Design review of a nanobody against a Cryobacterium winged helix-turn-helix protein

The target is a winged helix-turn-helix domain-containing protein from Cryobacterium, and the sequence used here may be a single domain of it. The site spans helix, strand and loop residues, mixing nonpolar side chains with a few charged ones. The binder is a nanobody of 113 residues. All structures and binding outcomes described here come from computation, not measurement.

Target sequence: MFSLAGAQTTLPPSSLTLLRVLLAAGGTVTSRASLTATLPEMQDDHAVDVAISRLRQALPEPGLVATVIKRGYRIDV

Starting nanobody: EVQLVESGGGVVQPGGSLRLSCVASRIIVSRHFMAWYRQTPGNQRDWLATILRSGMTVYADSVKGRFTVSRDNAKNTVYLQMNSLRPEDTALYYCRDLKYNYWGQGTLVTVSS

Co-folded model of the target and the binder:
């Protein structure tokens, strides 16, 4: 019934923090500006893009994090 | 219309455990992001955990290591296992479907000596 084997998948701390912000947005778009204002480790748009790339690599589902051209990023819920 | 029904709340002593259930209708829980929140009087609802379509779980720091989300797809049910409960965990607990933004009515958990 329960299996914790799948729940043993851990994200790096910075990827987990980013995922939490995107999940809290509930599928709405979060701008790069909002991410830099919210997440102190992301100093500029480039740092956000790098963090998103790392998150995509760590997630089990390709395409989960969607780029919304000129607007930012969202979780495809 | 989507309905989410939480149950399993009650009174428990500090250090105790409780398992909450969220039974869904008119959605398939394994095809949705499902989340747990809680609310204390005078405060906003606090996010606790989300289970992704893949089964991956993500937790708030405040409950990581103590709470576990799981689901039973045959019963179309999401669970919140709460261990090592503390008085500050006293709250109304809600299940949420992220796709349609539906909320249950909540189930009350009281942790007191």
């Amino acid at each position: 019934m329960f299996s914790l084997a799948g729940a043993q998948t851990t994200l790096p701390p910075s990827s987990l923090t980013l995922l939490r912000v995107l999940l809290a947005a509930g599928g709405t778009v979060t701008s790069r500006a909002s991410l830099t204002a919210t997440l102190p480790e992301m100093q500029d748009d480039h740092a956000v893009d790098v963090a998103i790339s790392r998150l995509r690599q760590a997630l089990p589902e390709p395409g989960l994090v969607a780029t919304v051209i000129k607007r930012g990023y969202r979780i495809d819920v | 219309e989507v309905q989410l029904v939480e149950s399993g709340g009650g009174v428990v002593q500090p250090g105790g455990s409780l398992r909450l259930s969220c039974v869904a209708s008119r959605i398939i829980v394994s095809r949705h992001f499902m989340a747990w929140y809680r609310q204390t009087p005078g405060n906003q609802r606090d996010w606790l955990a989300t289970i992704l379509r893949s089964g991956m779980t993500v937790y708030a720091d405040s409950v990581k290591g103590r709470f576990t989300v799981s689901r039973d797809n045959a019963k179309n049910t999401v669970y919140l296992q709460m261990n090592s409960l503390r008085p500050e965990d006293t709250a109304l607990y809600y299940c949420r479907d992220l796709k349609y933004n539906y909320w249950g009515q909540g189930t009350l958990v009281t942790v007191s000596s």

Residues are numbered sequentially along each chain, not by an antibody scheme. The starting nanobody is the first lead, and each variant is made from the current lead and compared with it.

T50K changes a CDR2 threonine that rests against target Leu23. The mutation is predicted to diminish binding sharply and is dropped. The variant cannot be placed reliably on the target, so its contacts are unknown, but a long, charged lysine probably fits badly where a small side chain meets a leucine.

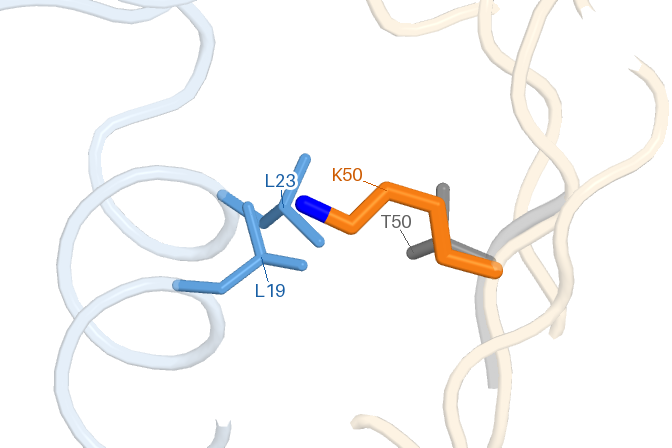
T50K is laid onto the earlier design's pose near target Leu19 and Leu23, with the old side chain gray, the new one orange and target residues blue. Throughout, dashed lines are the polar contacts of just the one model drawn; the text goes by what most predictions agree on, which may be fewer bonds.

K99R alters a CDR3 lysine that only grazes target Val77. Computed binding is about the same, and lysine stays. The arginine lies more fully against Val77 and the pose shifts, without a net benefit.

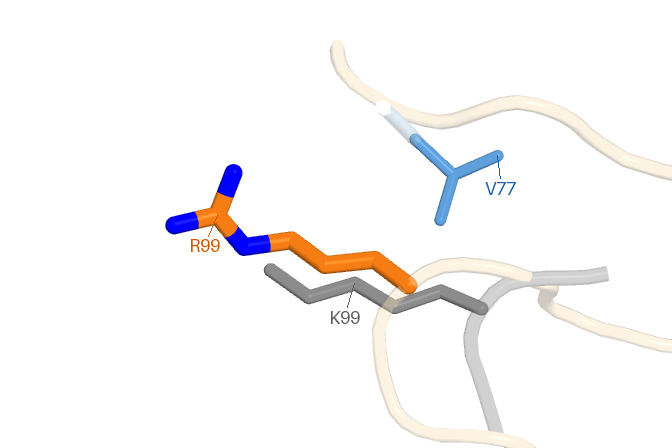
K99R is shown with target Val77.

The next variant pairs M56F with Y100F. Binder Met56, in CDR2, sits against target Leu11 and Pro60, while Tyr100, in CDR3, has no consistent partner. The calculation has no real preference, and neither mutation is kept. Phe56 just brushes target Leu19, and Phe100 still makes no lasting contact, suggesting that the methionine's packing is dispensable.

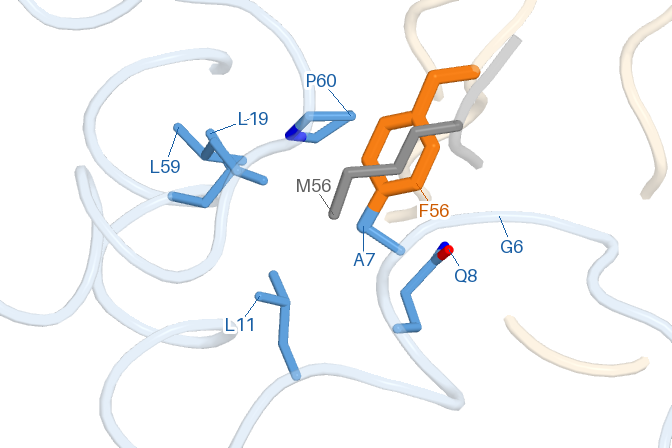
M56F is shown among target residues including Leu11, Leu19 and Pro60.

M56Y replaces the same methionine beside target Leu11 and Pro60. Predicted binding holds level, so the lead is unchanged. The tyrosine forms a hydrogen bond to the backbone of target Thr9, perhaps an even trade for the nonpolar contacts it gives up.

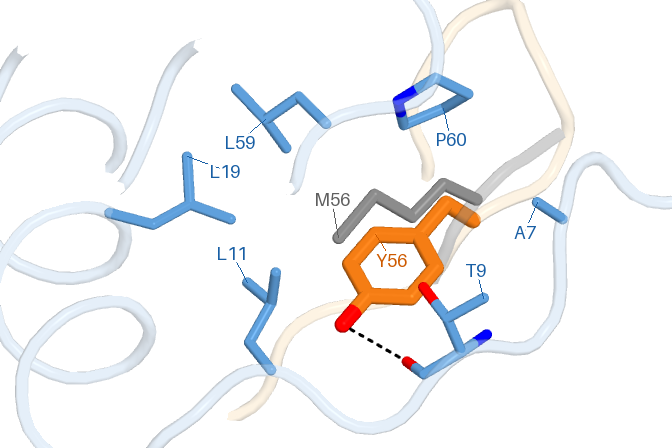
M56Y is shown among target residues including Thr9, Leu11 and Pro60.

S54N changes a CDR2 serine at the fringe of target Pro60 and Glu61. The variant is an equivalent predicted binder and is set aside. Asparagine touches the same two residues just as lightly, so the interface seems to gain nothing from the longer polar side chain.

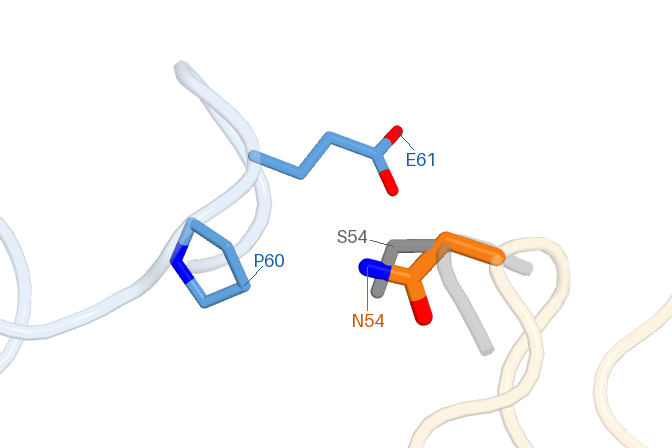
S54N is shown with target Pro60 and Glu61.

T57V and Y59Q come together in CDR2. Binder Thr57 lightly touches target Ala7, and Tyr59 uses its backbone to hydrogen-bond with target Arg20. The pair is predicted to boost binding, and this variant becomes the current lead. Val57 skims target Ala5, Gly6 and Ala7, while Gln59 keeps the backbone bond. Valine may suit those small neighbors better than a polar threonine, but the contacts change little and neither mutation can be credited alone.

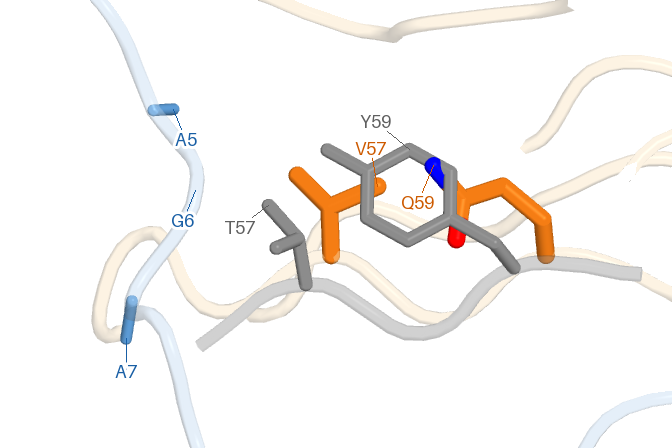
T57V and Y59Q are shown with target Ala5, Gly6 and Ala7.

I51R and G55Q also fall in CDR2, where Ile51 has no regular target contact and Gly55 brushes target Ala5, Gly6 and Ala7. Computed binding goes down, and both are discarded. Gln55 lies against target Met1, Arg51 just reaches it, and binder Phe33 loses its contact with target Leu23. Touching the probably mobile end of the target may not repay disturbing the CDR2 loop, though the two mutations' effects cannot be separated.

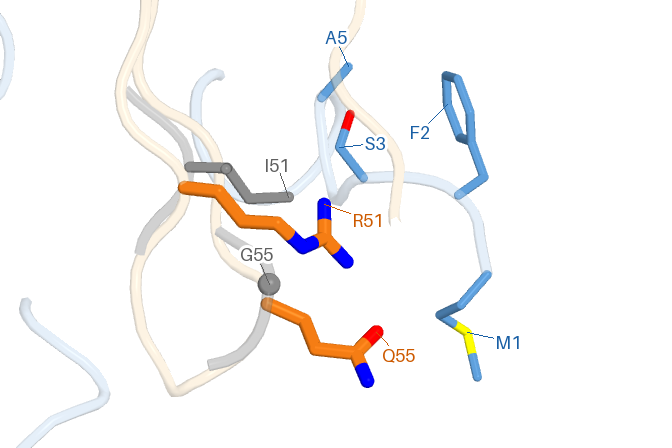
G55Q and I51R are shown with target Met1, Phe2, Ser3 and Ala5.

L52R is combined with R96T. Binder Leu52, in CDR2, presses against target Leu23, and Arg96, in CDR3, makes faint contact with target Gly26. The variant is strongly disfavored by the calculation and is not kept. No dependable model of the complex emerges. As with T50K, a positive charge next to Leu23 is a plausible cause, but removing Arg96 may also contribute.

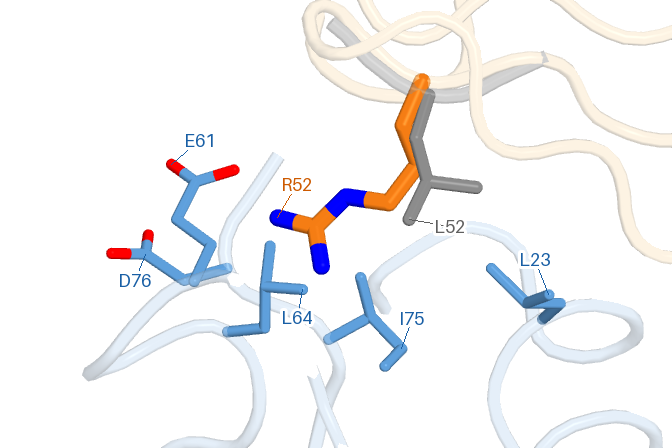
L52R is laid onto the earlier design's pose near target Leu23, Glu61, Leu64, Ile75 and Asp76.

F33L changes a CDR1 phenylalanine whose ring meets target Leu23, Leu64, Ile75 and Val77. The result is a better predicted binder and becomes the current lead, with T57V and Y59Q retained. Leu33 keeps only Leu64 and Val77, but binder Leu52 moves from target Leu23 to Leu64, and binder Lys99 settles against Val77. A smaller side chain that is still nonpolar may let the neighboring loops seat more comfortably.

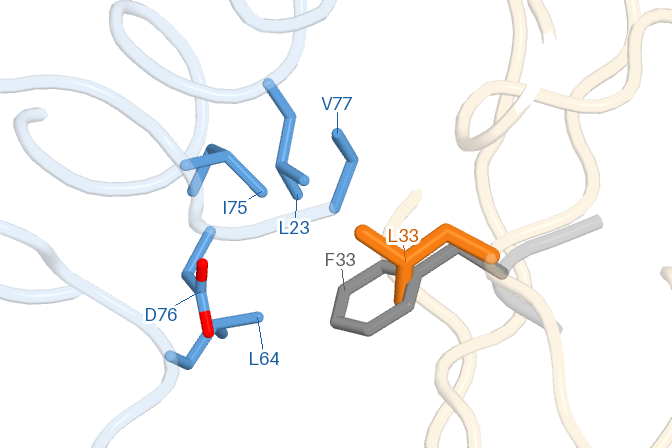
F33L is shown with target Leu23, Leu64, Ile75, Asp76 and Val77.

R53K replaces a CDR2 arginine that forms a salt bridge with target Glu61 and a hydrogen bond to the backbone of target Asp76. This is predicted to diminish binding, so arginine stays. Both interactions vanish, leaving Lys53 with a backbone hydrogen bond to Glu61, and new contacts from binder Leu52 and Ser54 to Glu61 do not compensate. Positive charge alone appears insufficient, probably because arginine's longer reach and broad guanidinium group let it serve both partners.

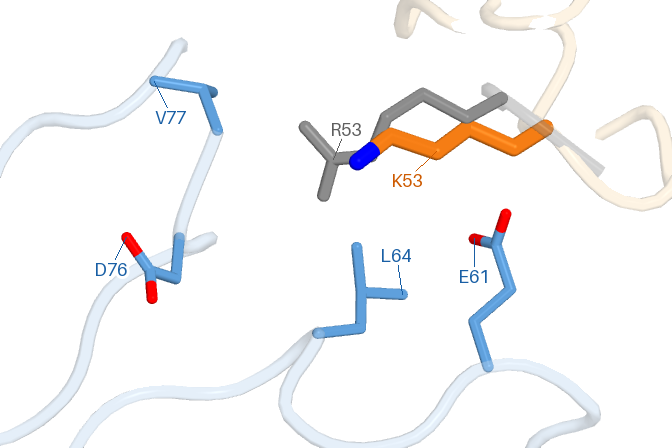
R53K is shown with target Glu61, Leu64, Asp76 and Val77.

R96F changes the CDR3 arginine that, in the current lead, hydrogen-bonds to the backbone of target Gly26. The variant is a poorer predicted binder and is dropped. Phe96 finds no stable contact, and its ring cannot donate that hydrogen bond, which likely accounts for the loss.

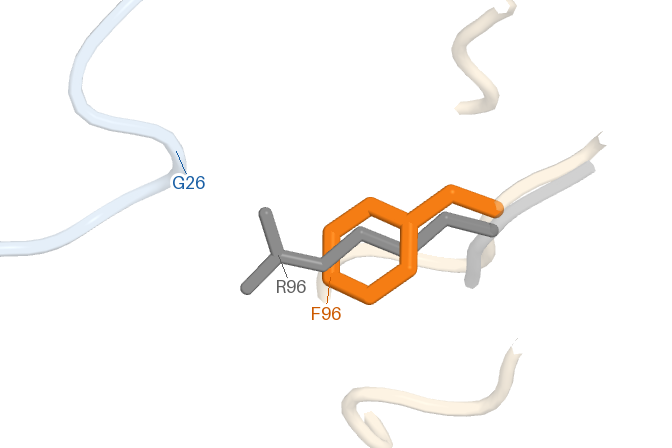
R96F is shown with target Gly26.

S54R acts on the CDR2 serine, which now lightly touches target Leu4 and Pro60. Computed binding hardly moves, and serine remains. The arginine lies along target Leu4 and Glu61 and hydrogen-bonds to the Pro60 backbone, while binder Met56 loses Leu4. That loss, along with the cost of ordering a long side chain, may cancel the added contacts.

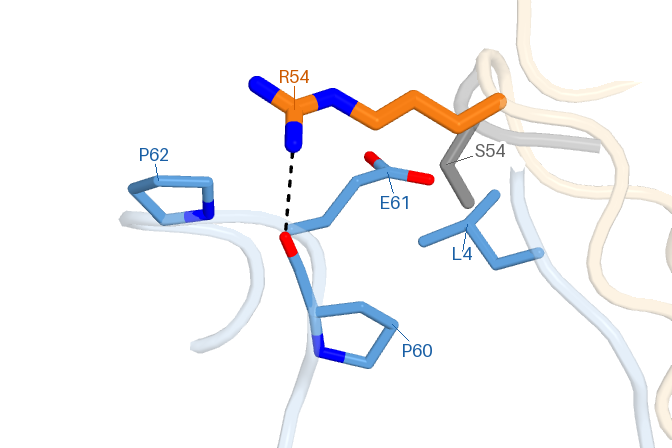
S54R is shown with target Leu4, Pro60, Glu61 and Pro62.

R53G removes the binder side chain that links target Glu61 with the Asp76 backbone. The calculation disfavors it, and the lead stands. Gly53 has only a backbone hydrogen bond to Glu61, and binder Met56 again parts from target Leu4. Glycine and lysine give up the same interactions, which supports the inference that those interactions are what make arginine valuable here.

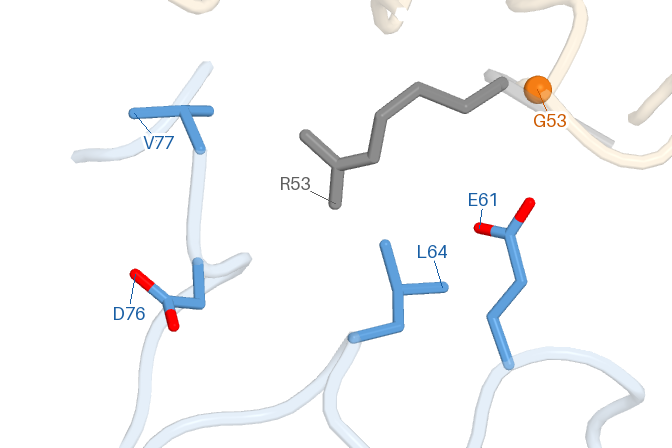
R53G is shown with target Glu61, Leu64, Asp76 and Val77.

V57I enlarges the CDR2 valine, which at this stage grazes target Phe2 and Ser3. Predicted binding is essentially unchanged, and the mutation is not adopted. Ile57 just reaches target Ala7, and binder Met56 exchanges target Leu4 for Leu11, apparently swapping one set of peripheral contacts for a comparable one.

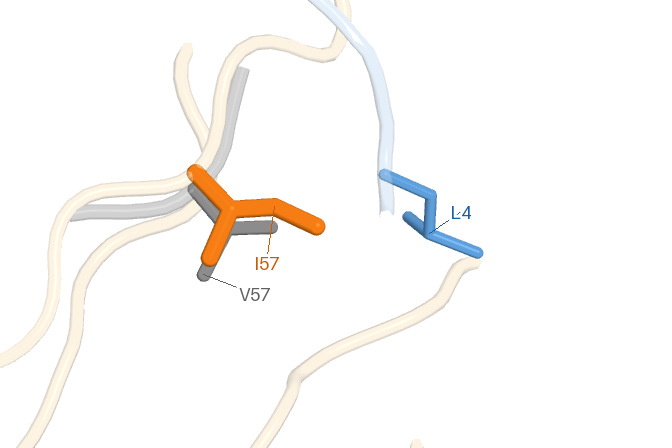
V57I is shown with target Leu4.

L52M changes the CDR2 leucine that now rests on target Leu64. The calculation treats the two designs about equally, so leucine is retained. Met52 spans target Leu23 and Leu64 and binder Met56 gains target Leu59, but binder Leu33 loses target Val77. The position seems to accept another flexible nonpolar side chain, with gains and losses balancing.

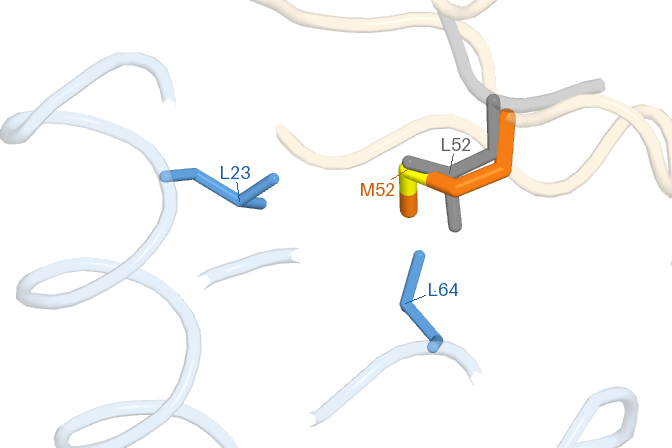
L52M is shown with target Leu23 and Leu64.

V57A shortens the CDR2 valine that grazes target Phe2 and Ser3. Computed binding goes up, and the variant becomes the current lead. Ala57 faintly touches target Ala7 and Gln8, framework Asp61 of the binder gains packing against target Arg20, and binder Met56 leaves target Phe2. A small adjustment of the pose may be responsible, but the contacts at position 57 do not explain the gain, and the neutral isoleucine argues against simple crowding.

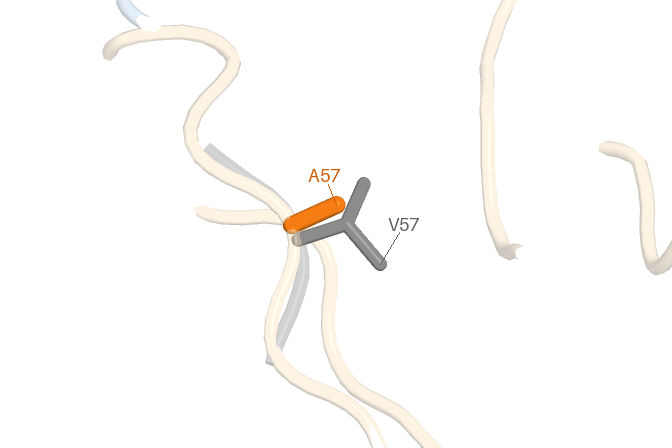
V57A is shown with no target residue close enough to be drawn.

This lead is the best design overall and a far better predicted binder than the start, with a confidently modelled interface. It differs from the starting nanobody by F33L, T57A (by way of valine) and Y59Q.

Final nanobody: EVQLVESGGGVVQPGGSLRLSCVASRIIVSRHLMAWYRQTPGNQRDWLATILRSGMAVQADSVKGRFTVSRDNAKNTVYLQMNSLRPEDTALYYCRDLKYNYWGQGTLVTVSS

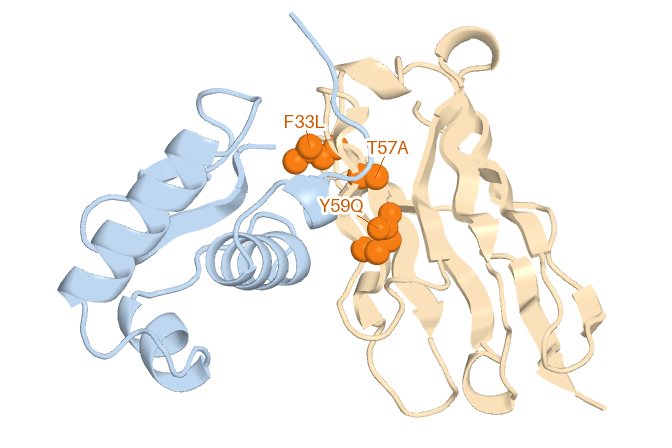
The whole final complex is shown with the target pale blue, the binder pale orange and the side chains that differ from the start as orange spheres.

The predictions favor a binder that covers the target's nonpolar patch of Leu23, Leu64 and Val77 with mostly uncharged side chains. Binder Trp47, Thr50 and Val58 meet Leu23, Leu33 and Leu52 meet Leu64, and Leu33, Leu98 and Lys99 meet Val77. Leucine is preferred to phenylalanine at position 33, and either leucine or methionine serves at 52. Long, positively charged side chains are best avoided at 50 and probably at 52, where arginine was tried only in a pair.

Around that patch, the predictions favor specific polar partners. Binder position 53 calls for arginine to engage target Glu61 and the Asp76 backbone, and neither lysine nor glycine substitutes. Arginine is also preferred to phenylalanine at 96, although its bond to target Gly26 does not appear in every model. Target Arg20 is held by binder Trp47, Asp61 and the backbone of Gln59, of which only position 59 was varied. At the rim, alanine is the favored residue among those tried at 57, while the larger side chains tried at 54 and 56 bring no predicted gain, even when they add contacts.